Recognition of a DUF2188 protein by an antibody Fv

The starting design is an antibody Fv set against a DUF2188 domain-containing protein from Methylocystaceae. Every structure and binding outcome described here comes from computation, not measurement.

Target: MATETIHIFQAWSAGKGNRLRAEAPIRFKSAAEAKGRAERGAEKFAGVVAISQVVDVDTGEVDENATVLFRAGRTPAEFGE

Starting design: VH: QVQLQQSGADLVRPGASVKLSCTASGFTSTIYFMHWVKQRPEQGLEWIGRILPNVGEIKYAPKFQDKATLTADTSSNTAYLQLSSLTSEDTAVYYCGRQDKYISWGQGTTLTVSS VL: DIVMTQSQKLMSTSVGDRVSITCKASQIIGNRLAWYQQKPGQSPKPLIYLASNRVTGVPDRFTGSGSGTDFTLTINNVQSDDLADYFCLQNFNAYITFGAGTKLELK

Predicted complex (target, then binder):
């Protein structure tokens, strides 16, 4: 078992129509850094999220219960909330 | 429901390269493993490798280390398998599979390498 | 490499029967074993993950059991729709390997 916690900032830009275009995600060393990046990005993008997620890098299992550190704007429904 | 749509069947000449694609829809998570496997009737299923797109970590089966290159474009939820220096041994059906708790497979791409 | 052995290549059965398909790992893999069903011309369909957990939508007549090295997929009350190839898959250490498969056919 080789679990790691991965911290990600993800942003979306407005595409044509009502579509969202995903920007390349950015990994950070800490939850605080990912959260801070998303907070700063909230005014620049249509939507942003920062998450922490546990992954077993040996088995490939991903804990579906990701921690949403920050969310603003228009994001895919799975971040909800 | 995550759905995986793979690129269409391809016919290529020996010595060429090909890039197969696999696009996920019904998206639920930014963190997932994407696997690639090769299936031939007499050799069964062979695991090629996996990629963790949002992190960029890749693992290859040793037999495919010099044959396959895995990449991903997270903005389009698309994973790619590039196969180089194609020979008739590369004729197969190739599946992509997305792993959360278990692997769900795409519909497969038939690759035919023929002169 | 972790070798996955399915000693039964072909099994003949009748509708209504109970069938057990086995898979043996060359080393202890805990419960890191999945079962897949594949019909001709189709992609593999997941049935069981983590040795015994049924994938949503899979009929409860499919059960997985075992741990360590010895694993069994049991199909109770076999239906004609269950005639397919069945193979195991291990993901214990990131380097996936497959059983060669067991074909289930009618007598």
């Amino acid at each position: 078992m080789a679990t790691e916690t991965i911290h990600i900032f993800q942003a979306w830009s407005a595409g044509k129509g009502n579509r969202l275009r995903a920007e390349a995600p950015i990994r950070f060393k800490s939850a605080a850094e990912a959260k801070g990046r998303a907070e700063r990005g909230a005014e620049k993008f249509a939507g942003v999220v920062a998450i922490s997620q546990v992954v077993d890098v040996d088995t490939g299992e991903v804990d579906e219960n990701a921690t949403v550190l920050f969310r603003a704007g228009r994001t895919p429904a799975e971040f909800g909330e | 429901q995550v759905q995986l749509q793979q690129s269409g069947a391809d016919l290529v000449r020996p010595g060429a390269s090909v890039k197969l694609s696999c696009t996920a829809s019904g998206f639920t998570s930014t963190i997932y493993f994407m696997h690639w496997v090769k299936q031939r009737p007499e050799q069964g299923l062979e695991w090629i490798g996996r990629i963790l797109p949002n992190v960029g970590e890749i693992k290859y089966a040793p037999k495919f280390q010099d044959k396959a290159t895995l990449t991903a474009d997270t903005s389009s939820n698309t994973a790619y398998l590039q196969l180089s220096s194609l020979t008739s041994e590369d004729t197969a059906v190739y599946y992509c599979g997305r792993q959360d708790k278990y692997i769900s497979w795409g519909q497969g791409t038939t690759l035919t390498v023929s002169s | 490499d972790i070798v996955m052995t399915q000693s039964q290549k072909l099994m003949s059965t009748s509708v209504g029967d109970r069938v057990s398909i086995t898979c043996k790992a060359s080393q202890i893999i805990g419960n890191r074993l999945a079962w897949y069903q594949q019909k001709p011309g189709q992609s593999p369909k997941p049935l069981i993950y983590l040795a015994s957990n049924r994938v949503t939508g899979v009929p409860d007549r499919f059960t997985g059991s075992g741990s360590g090295t010895d694993f069994t997929l049991t199909i109770n009350n076999v239906q004609s729709d269950d005639l397919a190839d069945y193979f195991c898959l291990q993901n214990f250490n990131a380097y996936i390997t497959f059983g060669a498969g067991t074909k289930l056919e009618l007598k």

Residues are numbered sequentially along each chain. Heavy-chain Ile31, Phe33 and Val55 rest on a largely nonpolar strand surface that includes target Ile6, Ile8 and Val55. Heavy-chain Phe27 meets target Glu78, while heavy-chain Asn54 and Thr74 meet target Pro25. Both chains hold the target loop from Val57 to Glu61, with heavy-chain Arg50 and Gln99 and light-chain Asn91 and Ala94 hydrogen-bonding to its backbone. This design is the first baseline.

1. Light-chain N93Y replaces a CDR-L3 asparagine that only grazes target Asp58. The predicted interface is plausibly less stable, and the baseline stands. The variant cannot be placed reliably on the target, so any reason is tentative: a bulky ring may disturb the neighbouring backbone bond from light-chain Ala94.

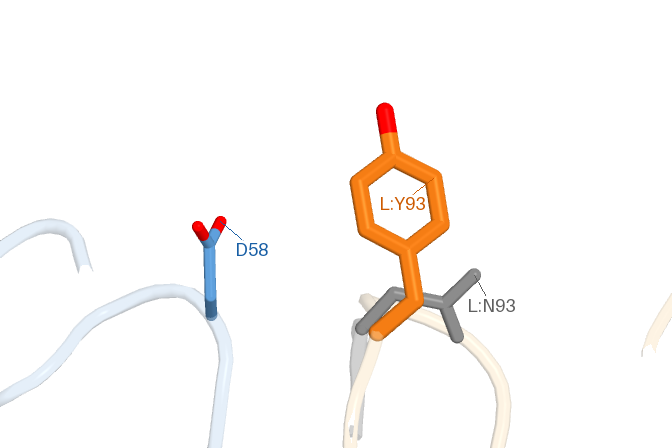
Light-chain N93Y near target Asp58, with the variant laid onto the earlier pose, the old side chain in gray, the new one in orange and target residues in blue. The close-ups each come from a single predicted structure, whose polar contacts are dashed; the discussion ignores those that don't recur across predictions.

2. Heavy-chain F33Y adds a hydroxyl to a CDR-H1 ring lying against target Val55 and Gly60. Predicted binding improves, and the variant becomes the baseline. Tyrosine keeps the same partners. Its hydroxyl may suit the polar edge of the loop, but no new hydrogen bond appears to account for the gain.

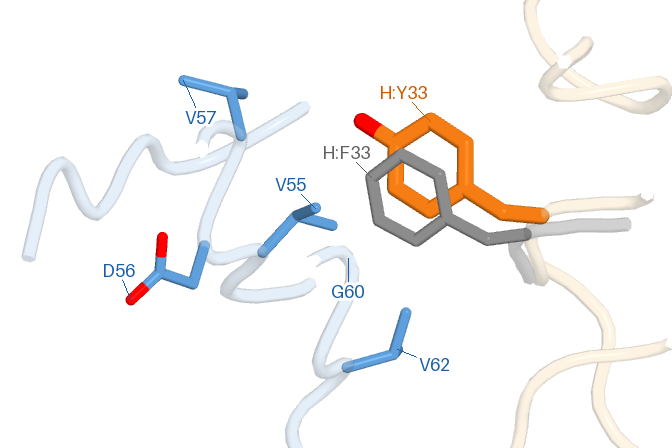
Heavy-chain F33Y with target Val55, Asp56, Val57, Gly60 and Val62.

3. Light-chain R32G removes a CDR-L1 side chain that contacts target Thr59 and forms a salt bridge with Glu61. The variant is predicted to bind worse and is dropped. No dependable pose emerges. Glycine presumably leaves this side of the target loop without a supporting surface.

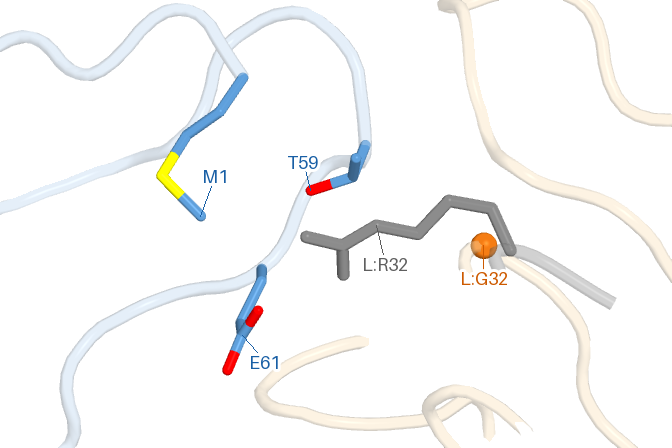
Light-chain R32G with target Met1, Thr59 and Glu61.

4. Light-chain N93H returns to the asparagine at the fringe of target Asp58. In this binder, the replacement reduces predicted binding, so asparagine stays. The pose is again uncertain. With both tyrosine and histidine disfavored, the small residue may matter more for the shape of CDR-L3 than for direct contact.

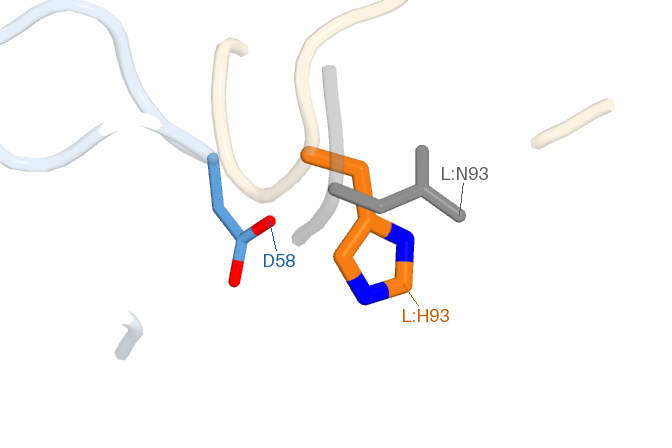
Light-chain N93H beside target Asp58.

5. Heavy-chain L52H puts a polar ring in place of a CDR-H2 leucine that brushes target Ile6. Predicted binding persists essentially unchanged, and leucine is retained. Histidine only skims target Ile6, Gln53 and Val55. Heavy-chain Thr28 and Arg50 gain hydrogen bonds to target Glu78 and Asp58 respectively, while heavy-chain Val55 leaves target Arg27; these shifts may offset one another.

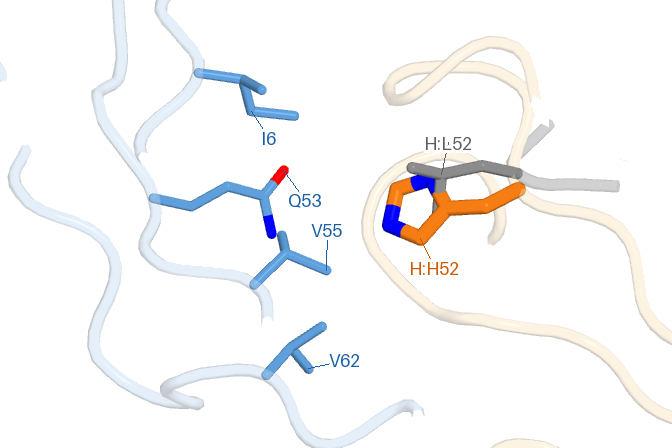
Heavy-chain L52H with target Ile6, Gln53, Val55 and Val62.

6. Heavy-chain D100G removes a CDR-H3 aspartate that has no persistent contact in the baseline, though it lies near target Glu64 in the starting design. One would expect tighter binding from this variant, which is carried forward. Gly100 forms a backbone-to-backbone hydrogen bond with target Val62, and light-chain Asn91 gains a bond to target Glu61. Losing the carboxylate probably relieves repulsion and lets the backbones approach.

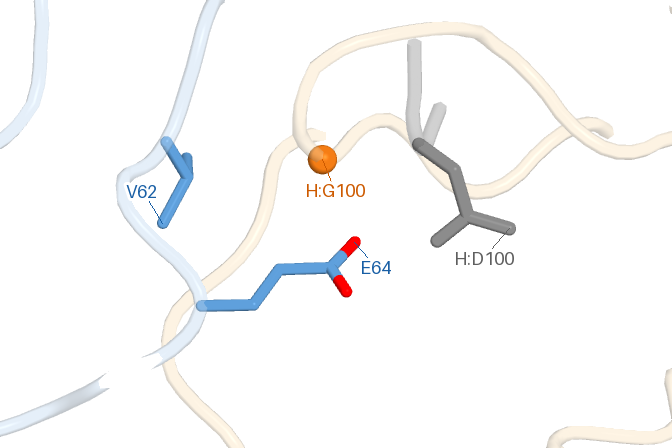
Heavy-chain D100G with target Val62 and Glu64.

7. Heavy-chain S29G alters a CDR-H1 serine engaged in a backbone hydrogen bond with target Glu78. The modelled interface is plausibly less stable, and serine stays. Glycine makes no lasting contact. Heavy-chain Phe27 settles against target Glu78 and Phe79, but heavy-chain Val55 loses target Ile6, suggesting that a more flexible CDR-H1 shifts the fit.

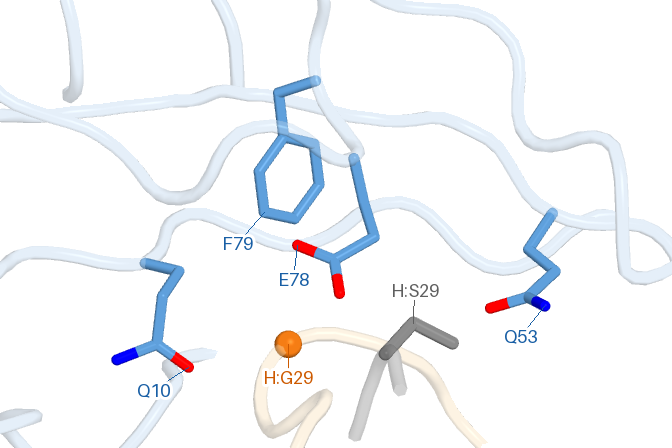
Heavy-chain S29G with target Gln10, Gln53, Glu78 and Phe79.

8. Heavy-chain V55L lengthens a CDR-H2 side chain that touches target Ile6 and Arg27. Computed binding improves, making this the new baseline. Leucine contacts only Ile6. Elsewhere on the heavy chain, Ile31 trades target Ile8 for Phe79, Tyr32 reaches target Val62, and Thr74 reaches target Ala22. The extra length seems to seat the whole chain more favorably.

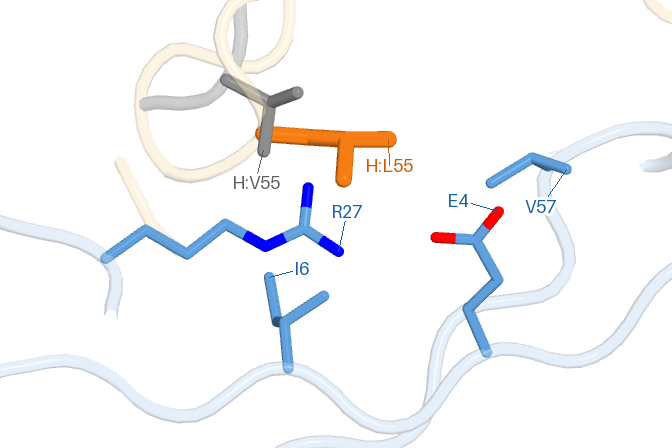
Heavy-chain V55L with target Glu4, Ile6, Arg27 and Val57.

9. Light-chain A94H enlarges a CDR-L3 residue whose backbone bonds to that of target Asp58. The prediction shows neither gain nor loss, and alanine remains. Histidine preserves the bond, as befits an interaction that does not use the side chain.

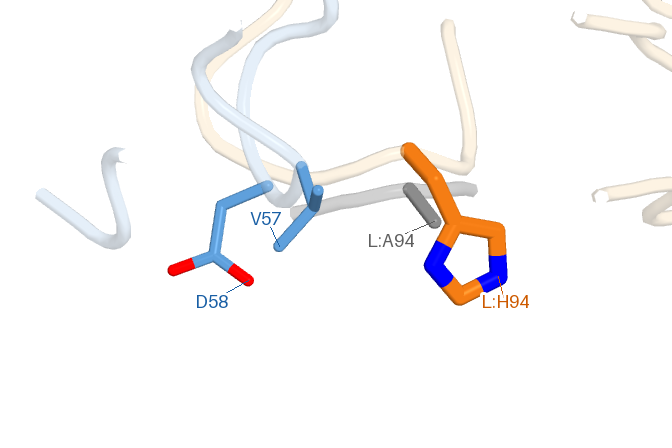
Light-chain A94H with target Val57 and Asp58.

10. Heavy-chain I31F replaces a CDR-H1 isoleucine that nestles against target Ile51 and Phe79 and makes a backbone hydrogen bond with Gln53. The replacement sharply reduces predicted binding and is discarded. Phenylalanine lies on target Ile8 instead, and heavy-chain Tyr32, Asn54 and Thr74 lose target Glu64, Pro25 and Ala22 respectively. The ring probably cannot fit where isoleucine sits and displaces its neighbours.

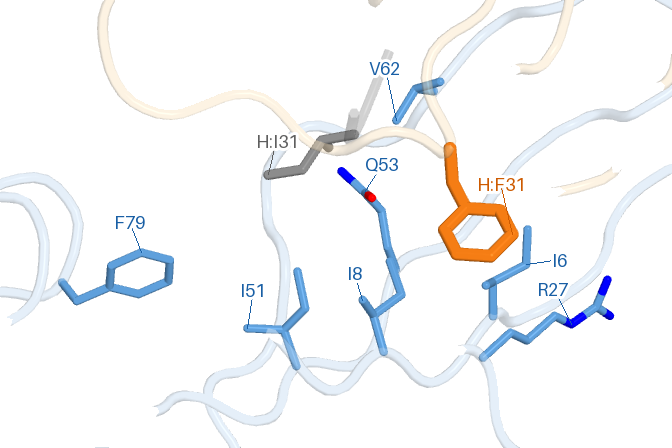
Heavy-chain I31F with target Ile6, Ile8, Ile51, Gln53 and Phe79.

11. Light-chain R32Y exchanges the arginine that now touches target Met1, Thr59 and Glu61, with a salt bridge to the last. Relative to the baseline, predicted binding improves, and tyrosine is adopted. It contacts only Thr59; the salt bridge disappears, as does the bond from light-chain Asn91 to target Glu61. Positive charge thus seems dispensable, although the contacts do not explain the gain.

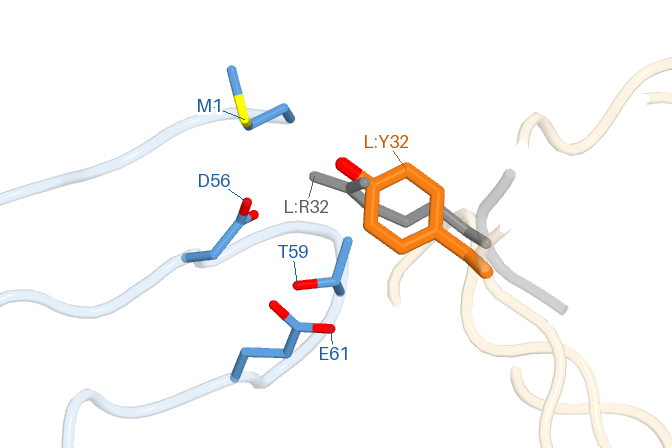
Light-chain R32Y with target Met1, Asp56, Thr59 and Glu61.

12. Heavy-chain I31V shortens the isoleucine that contacts target Ile51, Gln53 and Phe79. One would expect weaker binding, so isoleucine is kept. Valine sits against target Ile6 and Gln53, while heavy-chain Thr28, Thr30 and Tyr32 each lose an interaction. Since a smaller and a larger residue both fare worse, the site appears to select for isoleucine's size and shape.

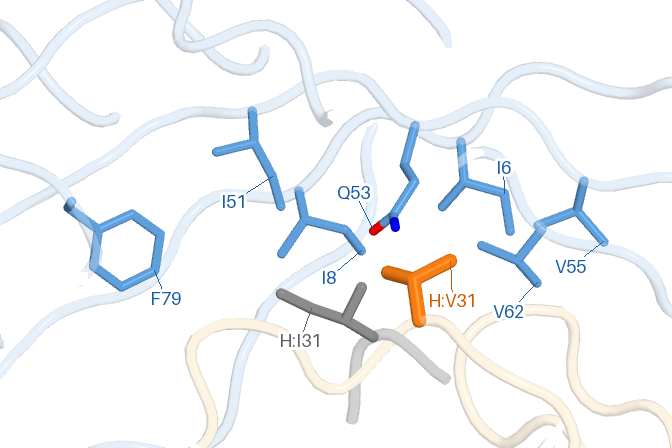
Heavy-chain I31V with target Ile6, Ile51, Gln53 and Phe79.

13. Heavy-chain T30G strips the side chain from a CDR-H1 threonine resting on target Pro25. The predicted interface is plausibly less stable, and the baseline is unchanged. Glycine lies loosely near target Gln10, Ile51 and Gln53, and heavy-chain Ile31 slides from target Ile51 and Phe79 to Ile6, Ile8 and Gln53. Threonine probably helps hold its loop in register.

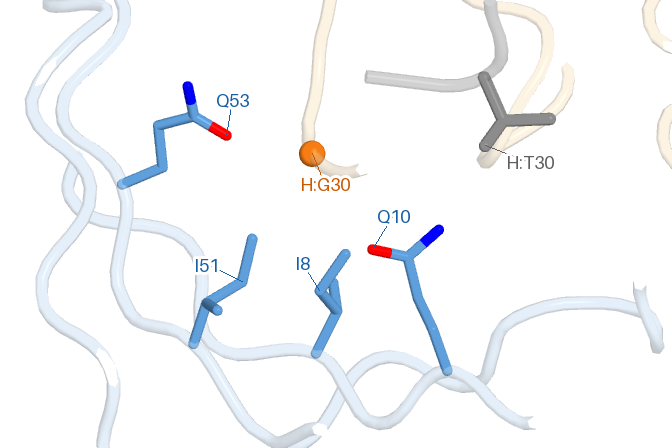
Heavy-chain T30G with target Ile8, Gln10, Ile51 and Gln53, the old binder laid onto the new pose.

14. Heavy-chain N54M replaces a CDR-H2 asparagine that contacts target Ile8 and Pro25 and hydrogen-bonds to Gln53. Predicted binding deteriorates, and asparagine stays. Methionine keeps Ile8 and Pro25 and reaches Arg27, but the hydrogen bond is gone, and heavy-chain Thr30 and Ile31 lose their nonpolar partners. A short polar group seems more useful here than added hydrophobic surface.

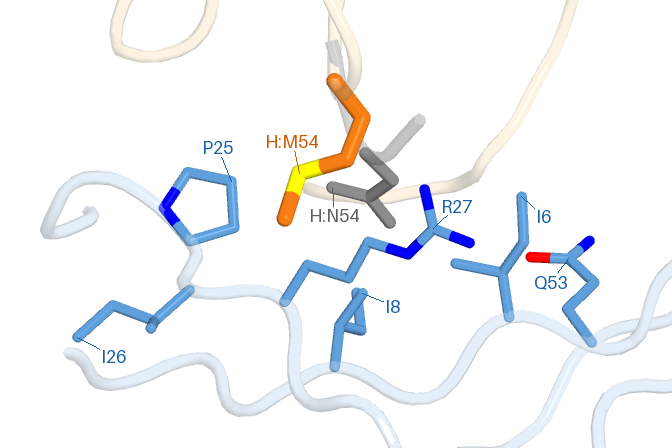
Heavy-chain N54M with target Ile8, Pro25, Arg27 and Gln53.

15. Heavy-chain L55F puts an aromatic ring where leucine meets target Ile6. The variant is computed to bind worse and is set aside. Phenylalanine moves to target Ile8, Pro25 and Arg27, and heavy-chain Ile31 again leaves target Ile51 and Phe79. Leucine may offer the reach that valine lacks without the disruptive bulk of a ring.

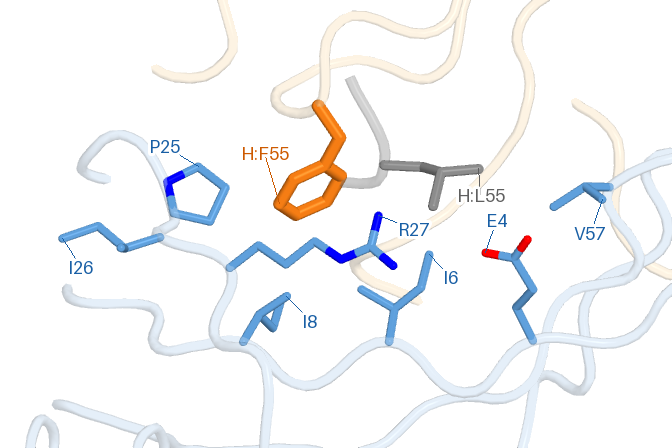
Heavy-chain L55F with target Ile6, Ile8, Pro25 and Arg27.

16. Heavy-chain S29G recurs in the current baseline, where the serine has no persistent target contact. Here it greatly reduces predicted binding, and serine is retained. Glycine grazes target Ile8 and Gln10, while heavy-chain Thr28 loses its backbone bond to target Glu78, Thr30 loses target Pro25 and Ile31 loses target Ile51. A penalty with or without a direct contact suggests that serine supports the conformation of CDR-H1.

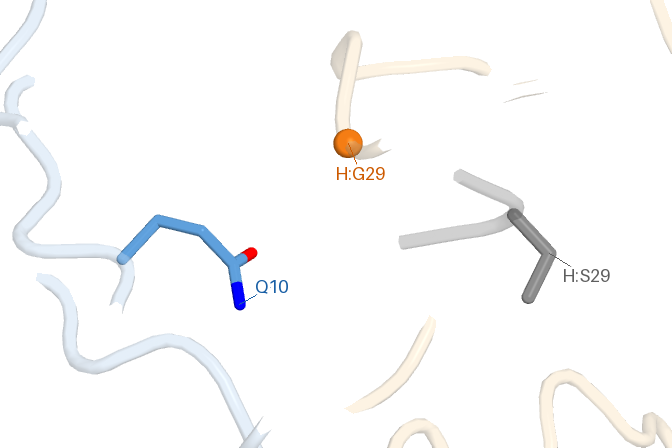
Heavy-chain S29G near target Gln10, with the old binder laid onto the new pose.

17. Light-chain Y32F removes the hydroxyl from the tyrosine lying against target Thr59. Predicted binding deteriorates markedly, and tyrosine stays. Phenylalanine touches target Met1, Thr59 and Glu61, yet heavy-chain Thr28, Thr30 and Ile31 lose interactions with target Glu78, Pro25 and Ile51. The preference for arginine over glycine and tyrosine over phenylalanine suggests a need for bulk with a polar tip, although no hydroxyl bond explains so large a loss.

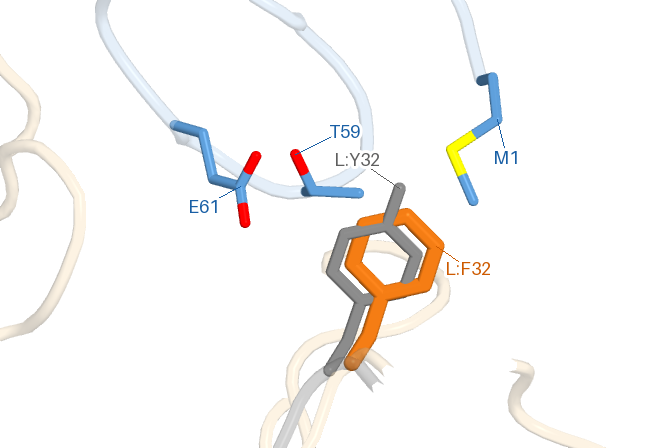
Light-chain Y32F with target Met1, Thr59 and Glu61.

The best design overall carries heavy-chain F33Y+V55L+D100G and light-chain R32Y. It is predicted to bind far better than the starting design, with a confidently modelled interface.

Final design: VH: QVQLQQSGADLVRPGASVKLSCTASGFTSTIYYMHWVKQRPEQGLEWIGRILPNLGEIKYAPKFQDKATLTADTSSNTAYLQLSSLTSEDTAVYYCGRQGKYISWGQGTTLTVSS VL: DIVMTQSQKLMSTSVGDRVSITCKASQIIGNYLAWYQQKPGQSPKPLIYLASNRVTGVPDRFTGSGSGTDFTLTINNVQSDDLADYFCLQNFNAYITFGAGTKLELK

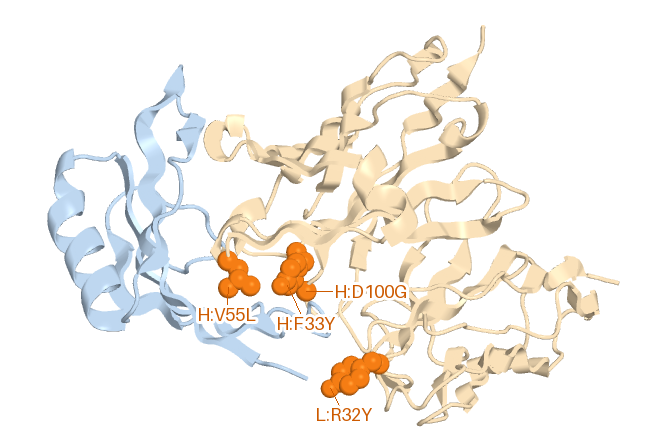
The final complex, with the target in pale blue, the binder in pale orange and side chains that differ from the start as orange spheres.

The predictions favor a binder that grips the backbone of the target's acidic loop while fitting closely to the neighbouring strands. Heavy-chain Arg50, Gln99 and Gly100 and light-chain Asn91 and Ala94 supply hydrogen bonds along target Val57 to Val62, and heavy-chain Arg98 pairs with target Glu64. Tyrosine is preferred over phenylalanine at both heavy-chain 33 and light-chain 32, which flank this loop.

On the strands, the favored heavy-chain residues are isoleucine at 31 for target Ile51 and Phe79, leucine at 55 for target Ile6, and asparagine at 54 to bond with target Gln53. Heavy-chain Thr28 and Thr30 anchor CDR-H1 to target Glu78 and Pro25, apparently supported by Ser29. Heavy-chain 52 and light-chain 94 tolerate histidine without benefit. The predictions argue against glycine at heavy-chain 29 and 30 or light-chain 32, rings at heavy-chain 31 and 55 or light-chain 93, and an acidic side chain at heavy-chain 100.